# Mutating a nanobody against a mycobacterial class-III aminotransferase

The target is a class-III aminotransferase family protein from Mycobacterium, possibly a single domain of it. The site spans a helix and nearby strands, mixing hydrophobic side chains with several arginines. All structures were computer models, and binding effects were predicted from them, not measured.

Target sequence: MIEADGLIARAAEYGRYLRARLDELAAEFPGLVLDVRGRGLMCAFSLPTTTDRDELIRRLWQRRVIVLPSGSDSVRFRPALTVSRAEIDEAAEAVRHAVEDLA

Starting nanobody: QVQLQESGGGLVQAGGSLRLSCAASGSDRIPDMTGWYRQAPGKQRELLASINGPSLANYADSVKDRFTISRDNAKNTVYLQINSLKPEDTAVYYCNSILQVSEYRDEEYWGQGTQVTVSS

Structure prediction before any mutation:
């Protein structure tokens, strides 16, 4: 059984990694990936319209990345506490491809 | 406290159809996501379809031509219509709902499951 303190510290570290990968996407797609934010592993960002947001969710679903709607224009990630860096990299690449398709 | 109850499973011959129901109680909120999953013995639980908010439906490629997810807001119930069933669809089917309770905090609820058995 993994102790709660170890999982909390790991969540903070890997959350910072996920946040950094999303910040890179915001720099690459500044008109589409907006307002990157997060706490621990739960990171979020906004898109310009609800239509763009819904289409992103659909495209990510097709790439086996599940994100949830947040408010009118945002998506949020809910990775497991045991998520790996490789899984975070895969999710970030899925976001890149899905955002490219919106452009 | 949200509680989810699946129903509508059963034994059906290949080619048949079932309509699964996921009735929610304990909250009037529309979940951010309600998903239908299945798990066959010895396999990982597999997400088949989801409905985000009141009406945004998504499907796994393996089922998108045969399964339809829908929501009846008045009954607080999400349905999965499963058509053209094959023996490989045999599994326990679960529903799951996720509600955002604050910007960085969700609550997640699971039903107990309903068995679907498809005979050849």
């Amino acid at each position: 059984m993994i102790e709660a303190d170890g999982l909390i510290a790991r969540a903070a570290e890997y959350g910072r990694y996920l946040r950094a990968r999303l910040d890179e996407l915001a720099a690459e797609f500044p008109g589409l990936v907006l307002d990157v934010r997060g706490r621990g592993l739960m990171c979020a960002f906004s898109l310009p319209t609800t239509t763009d947001r819904d289409e992103l969710i659909r495209r990510l679903w097709q790439r086996r990345v599940i994100v949830l709607p947040s408010g009118s224009d945002s998506v949020r990630f809910r990775p497991a506490l045991t998520v790996s860096r490789a899984e975070i990299d895969e999710a970030a690449e899925a976001v890149r491809h899905a955002v490219e398709d919106l452009a | 406290q949200v509680q989810l109850q699946e129903s509508g499973g059963g034994l059906v011959q290949a080619g048949g159809s079932l309509r699964l129901s996921c009735a929610a109680s304990g909250s009037d909120r529309i979940p951010d996501m309600t998903g239908w999953y299945r798990q066959a013995p010895g396999k990982q639980r597999e997400l088949l379809a989801s409905i985000n908010g009141p009406s945004l439906a998504n499907y796994a490629d393996s089922v998108k031509d045969r399964f339809t997810i829908s929501r009846d807001n008045a009954k607080n119930t999400v349905y999965l219509q499963i058509n053209s069933l094959k023996p490989e669809d045999t599994a326990v089917y679960y529903c799951n709902s996720i509600l955002q309770v604050s910007e960085y905090r969700d609550e997640e609820y699971w039903g107990q499951g309903t068995q679907v058995t498809v005979s050849s």

Numbering is sequential along each chain, not by an antibody scheme. All mutations were in the nanobody, and target residues are identified as such.

## Mutant 1

Leu56 to Ile with Ile98 to Ser ranked worse than the starting design. In CDR2, position 56 still touched target Asp54. In CDR3, serine hydrogen-bonded to target Arg78 but gave up isoleucine's packing against that residue and target Leu68, possibly a poor exchange.

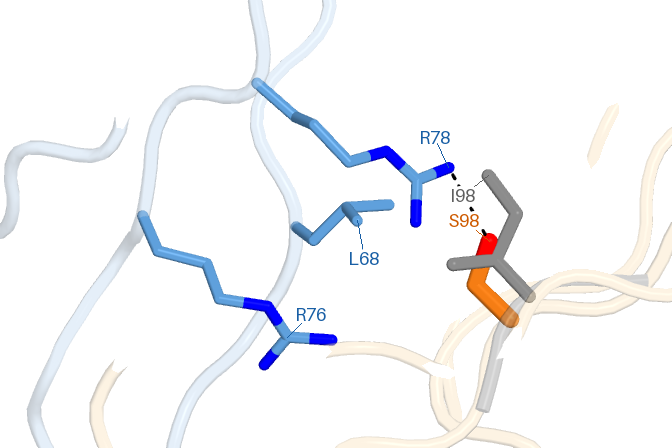
Ile98 to Ser near target Leu68, Arg76 and Arg78, with the old side chain gray, the new one orange and the target blue. Here and below, any dashes link polar atoms that lie close in one sampled model; the text counts only contacts that most of the models share.

## Mutant 2

Tyr59 to Phe with Tyr104 to Trp was predicted to bind better and became the best design so far. Position 59 only grazed target Trp61 either way. In CDR3, Tyr104 had rested on target Gly38 and Arg39, whereas tryptophan also covered Arg37, Met42, Cys43, Ala44 and Arg76. The broader ring probably outweighed the loss of Asp32's salt bridge and Gln100's hydrogen bond to target Arg76.

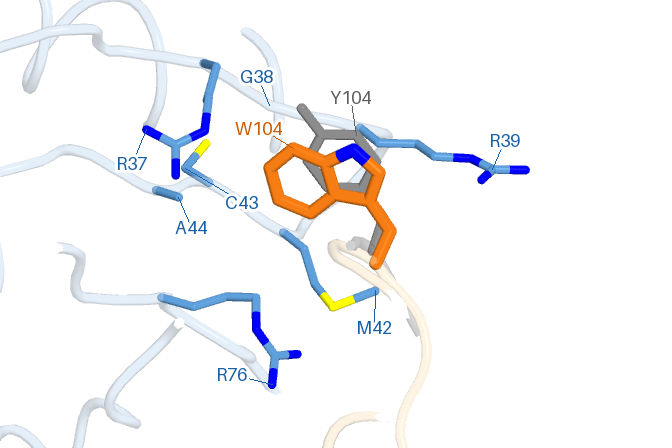
Tyr104 to Trp beside target Arg37, Gly38, Arg39, Met42 and Arg76.

## Mutant 3

Asp32 to Lys with Glu103 to Tyr lowered predicted affinity relative to mutant 2. In CDR1, lysine gained contact with target Leu68 and a hydrogen bond to the target Pro69 backbone. Tyrosine, however, reduced the salt bridge with target Arg37 to a hydrogen bond. Both mutations made the nanobody less negative, which may suit these arginine-rich strands poorly.

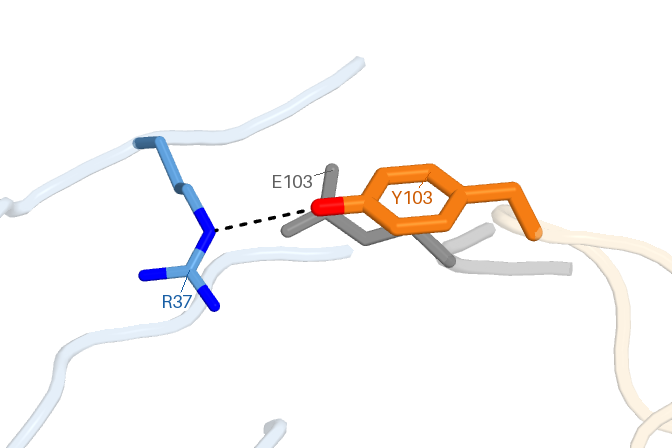
Glu103 to Tyr beside target Arg37.

## Mutant 4

Asp32 to Ser with Asp106 to Ala ranked far worse than mutant 2. No reliable binding arrangement emerged, so the new contacts were unknown. Asp32 had contributed little contact, while Asp106 had paired with target Arg76 and Arg78, making its lost charge the likelier cause.

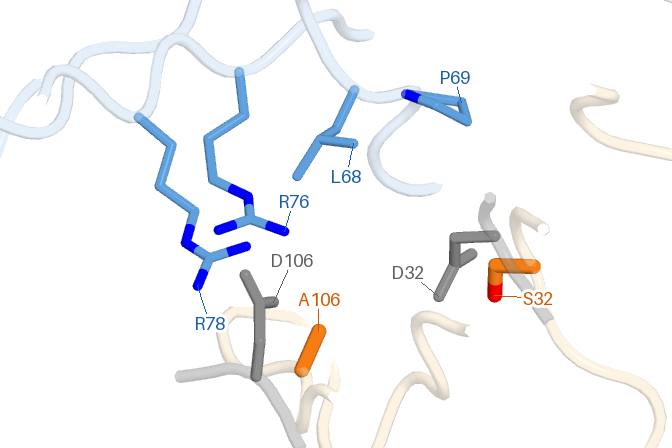
Asp106 to Ala and Asp32 to Ser, overlaid on the earlier pose near target Leu68, Pro69, Arg76 and Arg78.

## Mutant 5

Asn52 to Tyr, Asp106 to Gly and Glu108 to Gly were together predicted to destabilize the complex greatly. The nanobody's placement was again uncertain. The glycines removed two acids that had engaged target Arg78 and may have loosened CDR3. Tyrosine's own effect, where asparagine had touched target Pro69, could not be separated.

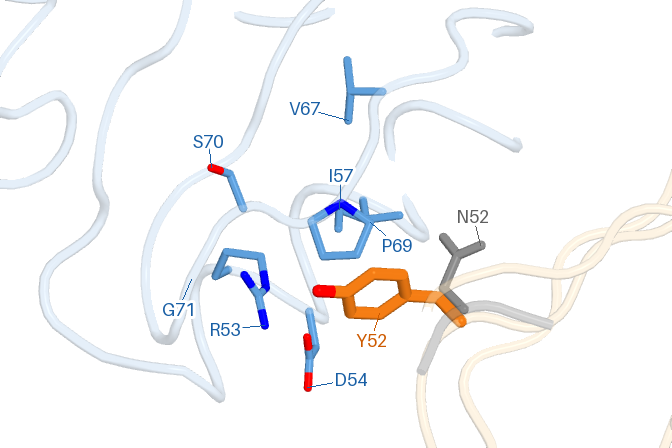
Asn52 to Tyr, overlaid on the earlier pose near target Asp54, Ile57, Val67 and Pro69.

## Mutant 6

Glu103 to Asp, Trp104 to Asp and Asp106 to Pro ranked far below mutant 2. The model offered no trustworthy geometry. The mutations shortened the partner of target Arg37, removed the broad ring and eliminated the acid between target Arg76 and Arg78. Negative charge alone evidently did not suffice.

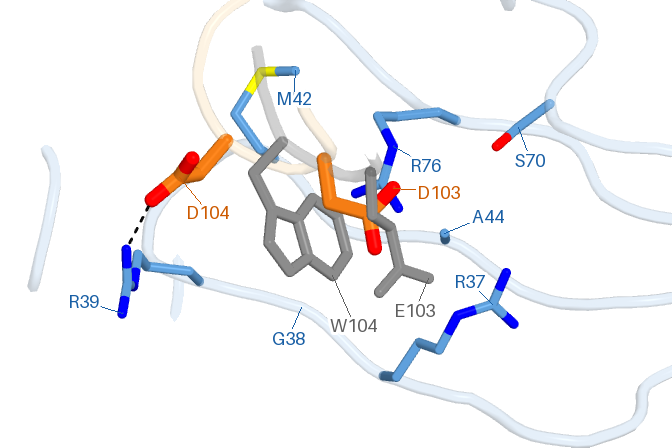
Trp104 to Asp and Glu103 to Asp near target Arg37, Arg39, Met42 and Arg76.

## Mutant 7

Ile98 to Trp, Glu103 to Trp and Glu108 to Trp gave much lower predicted affinity. No dependable docking was found. Salt bridges to target Arg37 and Arg78 were no longer possible from positions 103 and 108, and the bulky rings may have crowded CDR3.

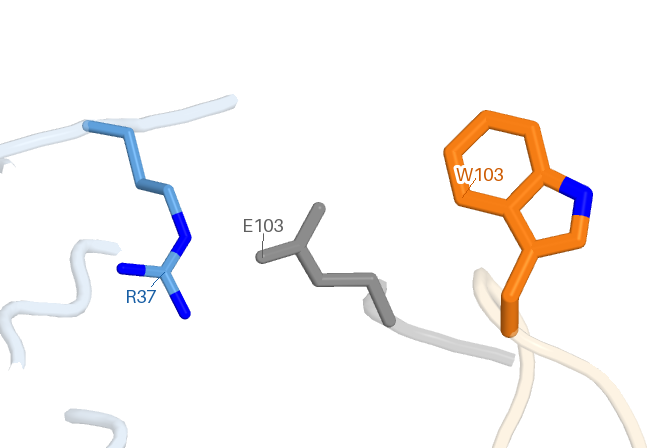
Glu103 to Trp, overlaid on the earlier pose beside target Arg37.

## Mutant 8

Asn52 to Lys with Asn58 to Val was predicted to bind worse than mutant 2. Valine kept the contact with target Trp61 and added target Arg58. Lysine still touched target Pro69 but brought its positive charge near target Arg53, a plausible source of repulsion.

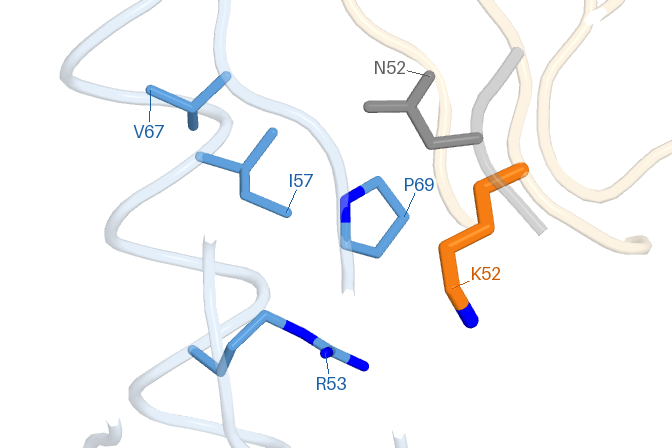
Asn52 to Lys near target Arg53, Ile57, Val67 and Pro69.

## Mutant 9

Met33 to Val, Leu56 to Lys and Asn58 to Met left predicted affinity about unchanged, and mutant 2 was retained. Met58 extended from target Trp61 to Ile57 and Arg58. Lys56 largely lost leucine's packing on target Asp54 and Ile57, while Val33 exchanged target Ile66 and Leu68 for Pro69. Gains and losses may have cancelled.

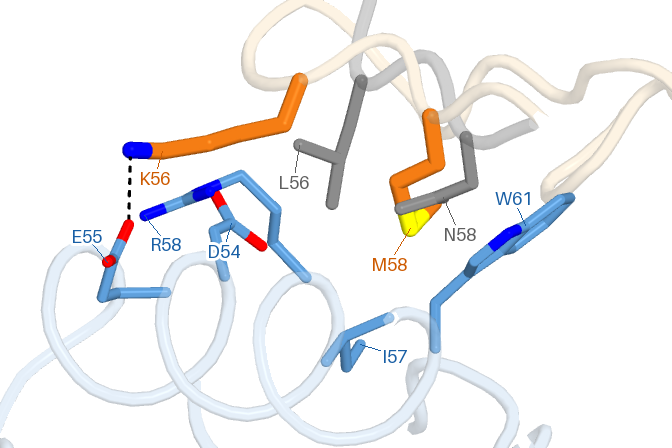
Asn58 to Met and Leu56 to Lys near target Asp54, Ile57, Arg58 and Trp61.

## Mutant 10

Asn52 to Phe, Asn58 to Leu and Asp106 to Glu ranked far better than mutant 2 and were carried forward. Asn52 had touched only target Pro69, but phenylalanine also met Ile57, Trp61, Ile66 and Leu68, a hydrophobic patch suited to an aromatic ring. Leu58 added target Ile57 and Arg58 to its Trp61 contact. The longer Glu106 kept both salt bridges while packing against target Met42 and Arg78, and Asp32 regained its pairing with target Arg76. All three mutations may have contributed.

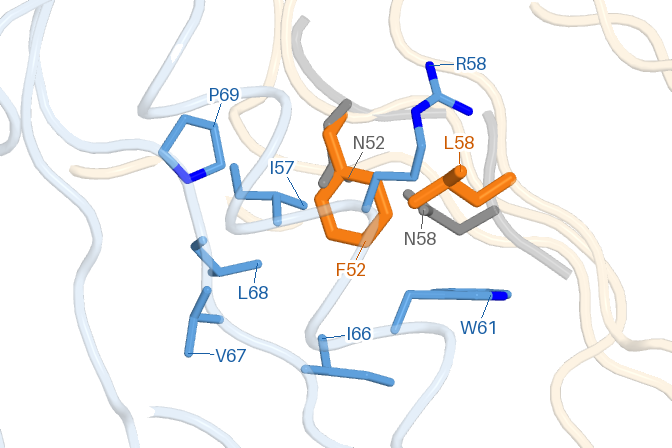
Asn52 to Phe and Asn58 to Leu beside target Ile57, Arg58, Trp61, Ile66, Leu68 and Pro69.

## Mutant 11

Leu56 to Met with Ile98 to Thr was predicted to destabilize the complex relative to mutant 10. Methionine traded target Ile57 for Arg58, and threonine lost target Leu68 without finding another stable partner. Asp32's salt bridge also disappeared. As in mutant 1, a small polar residue at 98 seemed a poor substitute, though position 56 changed both times.

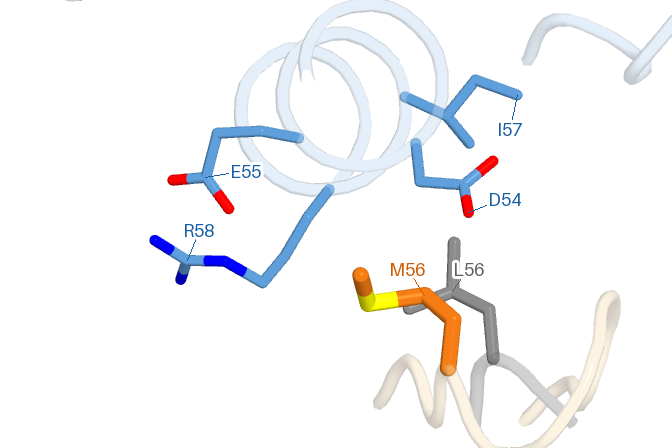
Leu56 to Met near target Asp54, Glu55, Ile57 and Arg58.

## Mutant 12

Ser50 to Thr, Phe59 to Trp and Glu106 to Leu ranked worse than mutant 10. Positions 50 and 59 kept their contacts with target Trp61. Leucine packed against target Met42, Leu68, Arg76 and Arg78 but could not form glutamate's salt bridges, suggesting that packing did not replace charge here.

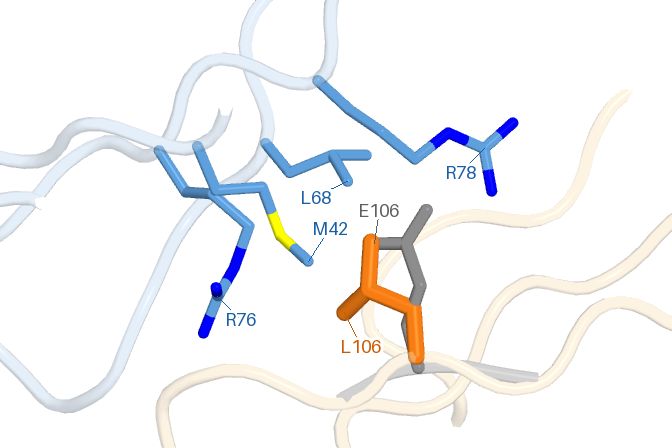
Glu106 to Leu among target Met42, Leu68, Arg76 and Arg78.

## Mutant 13

Asp32 to Asn with Met33 to Phe raised predicted affinity over mutant 10, giving a new best design so far. Asparagine exchanged the salt bridge with target Arg76 for a hydrogen bond to the target Pro69 backbone, which its amide can donate. Phe33 rested on target Leu68, as methionine had. Trp104 and Glu106 gained packing against target Arg76, while Gln100 lost its hydrogen bond there. Neither mutation could be credited alone.

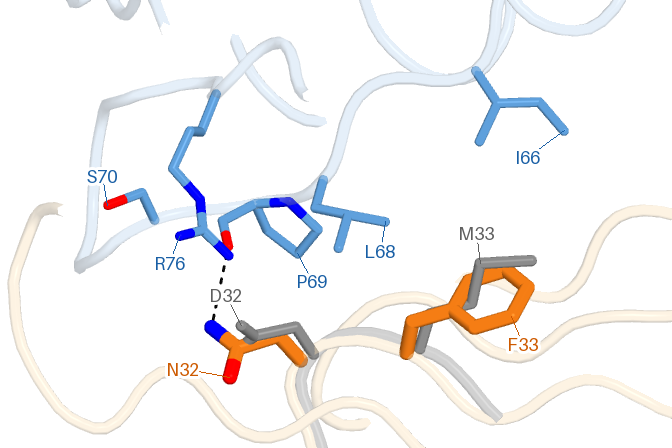
Asp32 to Asn and Met33 to Phe near target Leu68, Pro69 and Arg76.

## Mutant 14

Phe33 to Ala, Leu58 to Asn and Trp104 to Tyr were predicted to bind far worse than mutant 13. Alanine scarcely reached target Leu68, asparagine kept only target Trp61, and tyrosine covered just target Gly38, Arg39 and Met42. Packing thus thinned in all three CDRs, probably explaining the large drop.

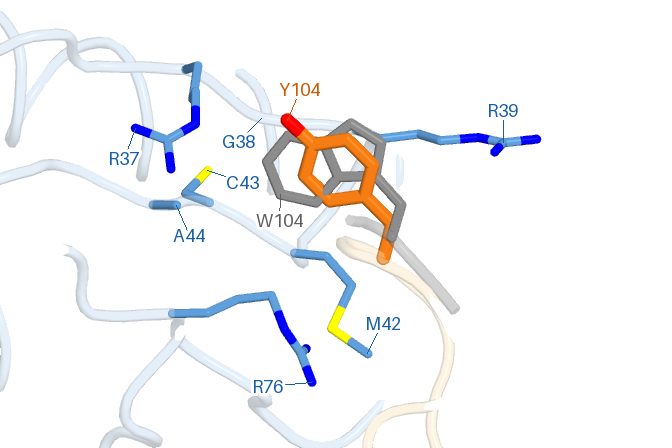
Trp104 to Tyr beside target Arg37, Gly38, Arg39, Met42 and Arg76.

## Mutant 15

Leu58 to Asn with Glu106 to Asp, both reversions, ranked worse than mutant 13. Asparagine lost target Ile57 and Arg58. Aspartate kept both salt bridges but no longer packed against target Met42, Arg76 or Arg78. This suggested that Phe52 had not been mutant 10's only useful mutation.

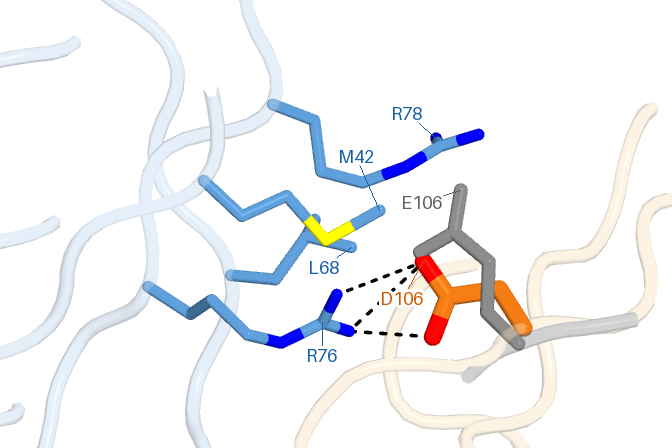
Glu106 to Asp near target Met42, Leu68, Arg76 and Arg78.

## Mutant 16

Leu58 to Phe with Ser102 to Ile sharply lowered predicted affinity. Phenylalanine retained target Trp61 but lost target Ile57 and Arg58, perhaps because a rigid ring fitted the helix less well. Position 102 hardly touched target Arg76 before or after. The contacts did not fully explain so large a decline.

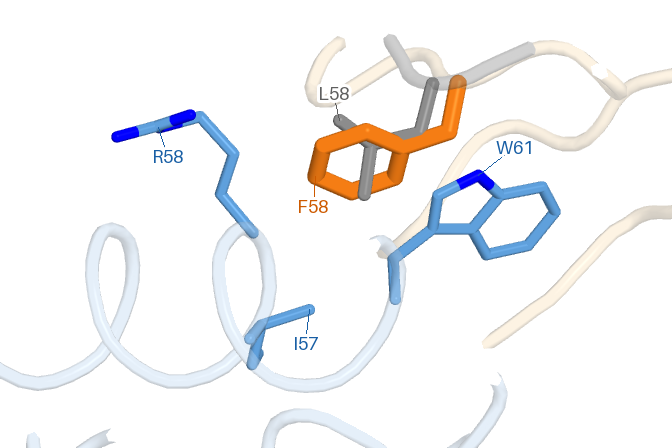
Leu58 to Phe beside target Ile57, Arg58 and Trp61.

## Mutant 17

Phe52 to Leu with Leu56 to Tyr ranked far worse than mutant 13. Leu52 kept target Ile57 and Pro69 but lost Trp61, Ile66 and Leu68, and Tyr56 lost target Ile57. The hydrogen bonds from Asn32 and the Phe59 backbone also vanished. Leucine was probably too small to span the patch.

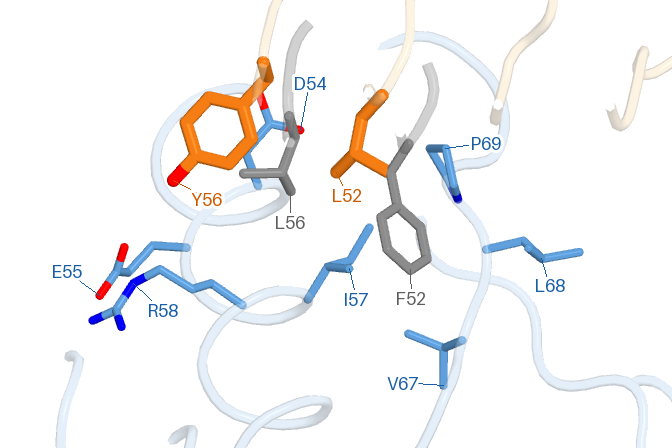
Phe52 to Leu and Leu56 to Tyr near target Asp54, Ile57, Leu68 and Pro69.

## What the predictions favor

Mutant 13 was the best overall, ranking far better than the start with a confidently modelled interface. It carried Asn32, Phe33, Phe52, Leu58, Phe59, Trp104 and Glu106.

Final nanobody: QVQLQESGGGLVQAGGSLRLSCAASGSDRIPNFTGWYRQAPGKQRELLASIFGPSLALFADSVKDRFTISRDNAKNTVYLQINSLKPEDTAVYYCNSILQVSEWREEEYWGQGTQVTVSS

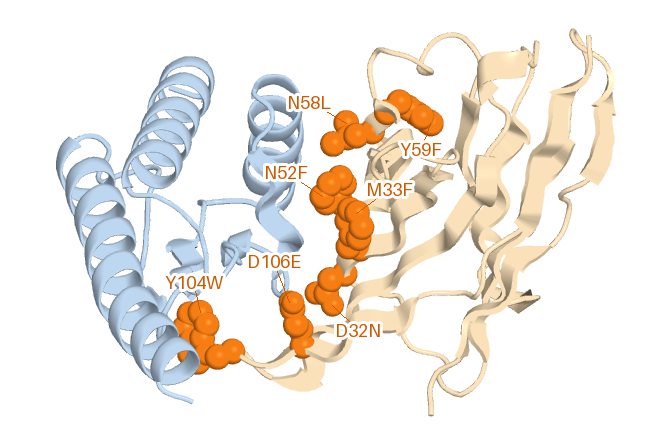
The final complex, with the target pale blue, the nanobody pale orange and side chains that differ from the start as orange spheres.

On the target's Ile57, Trp61, Ile66, Leu68 and Pro69 patch, the predictions favor hydrophobic nanobody residues of fitting shape: phenylalanine at 52 and 33, leucine at 56 and 58, and isoleucine at 98. Asparagine at 32 adds a hydrogen bond to the target backbone.

On the arginine-rich strands, they favor tryptophan at 104 and acids in CDR3: Glu103 for target Arg37, Glu106 for target Arg76 and Arg78, and Glu108 for target Arg78.

They disfavor removing those acids, shrinking the rings at 52 or 104, and placing lysine at 52, small polar residues at 98 or phenylalanine at 58. Because every mutant combined mutations, these single-position preferences remain inferences.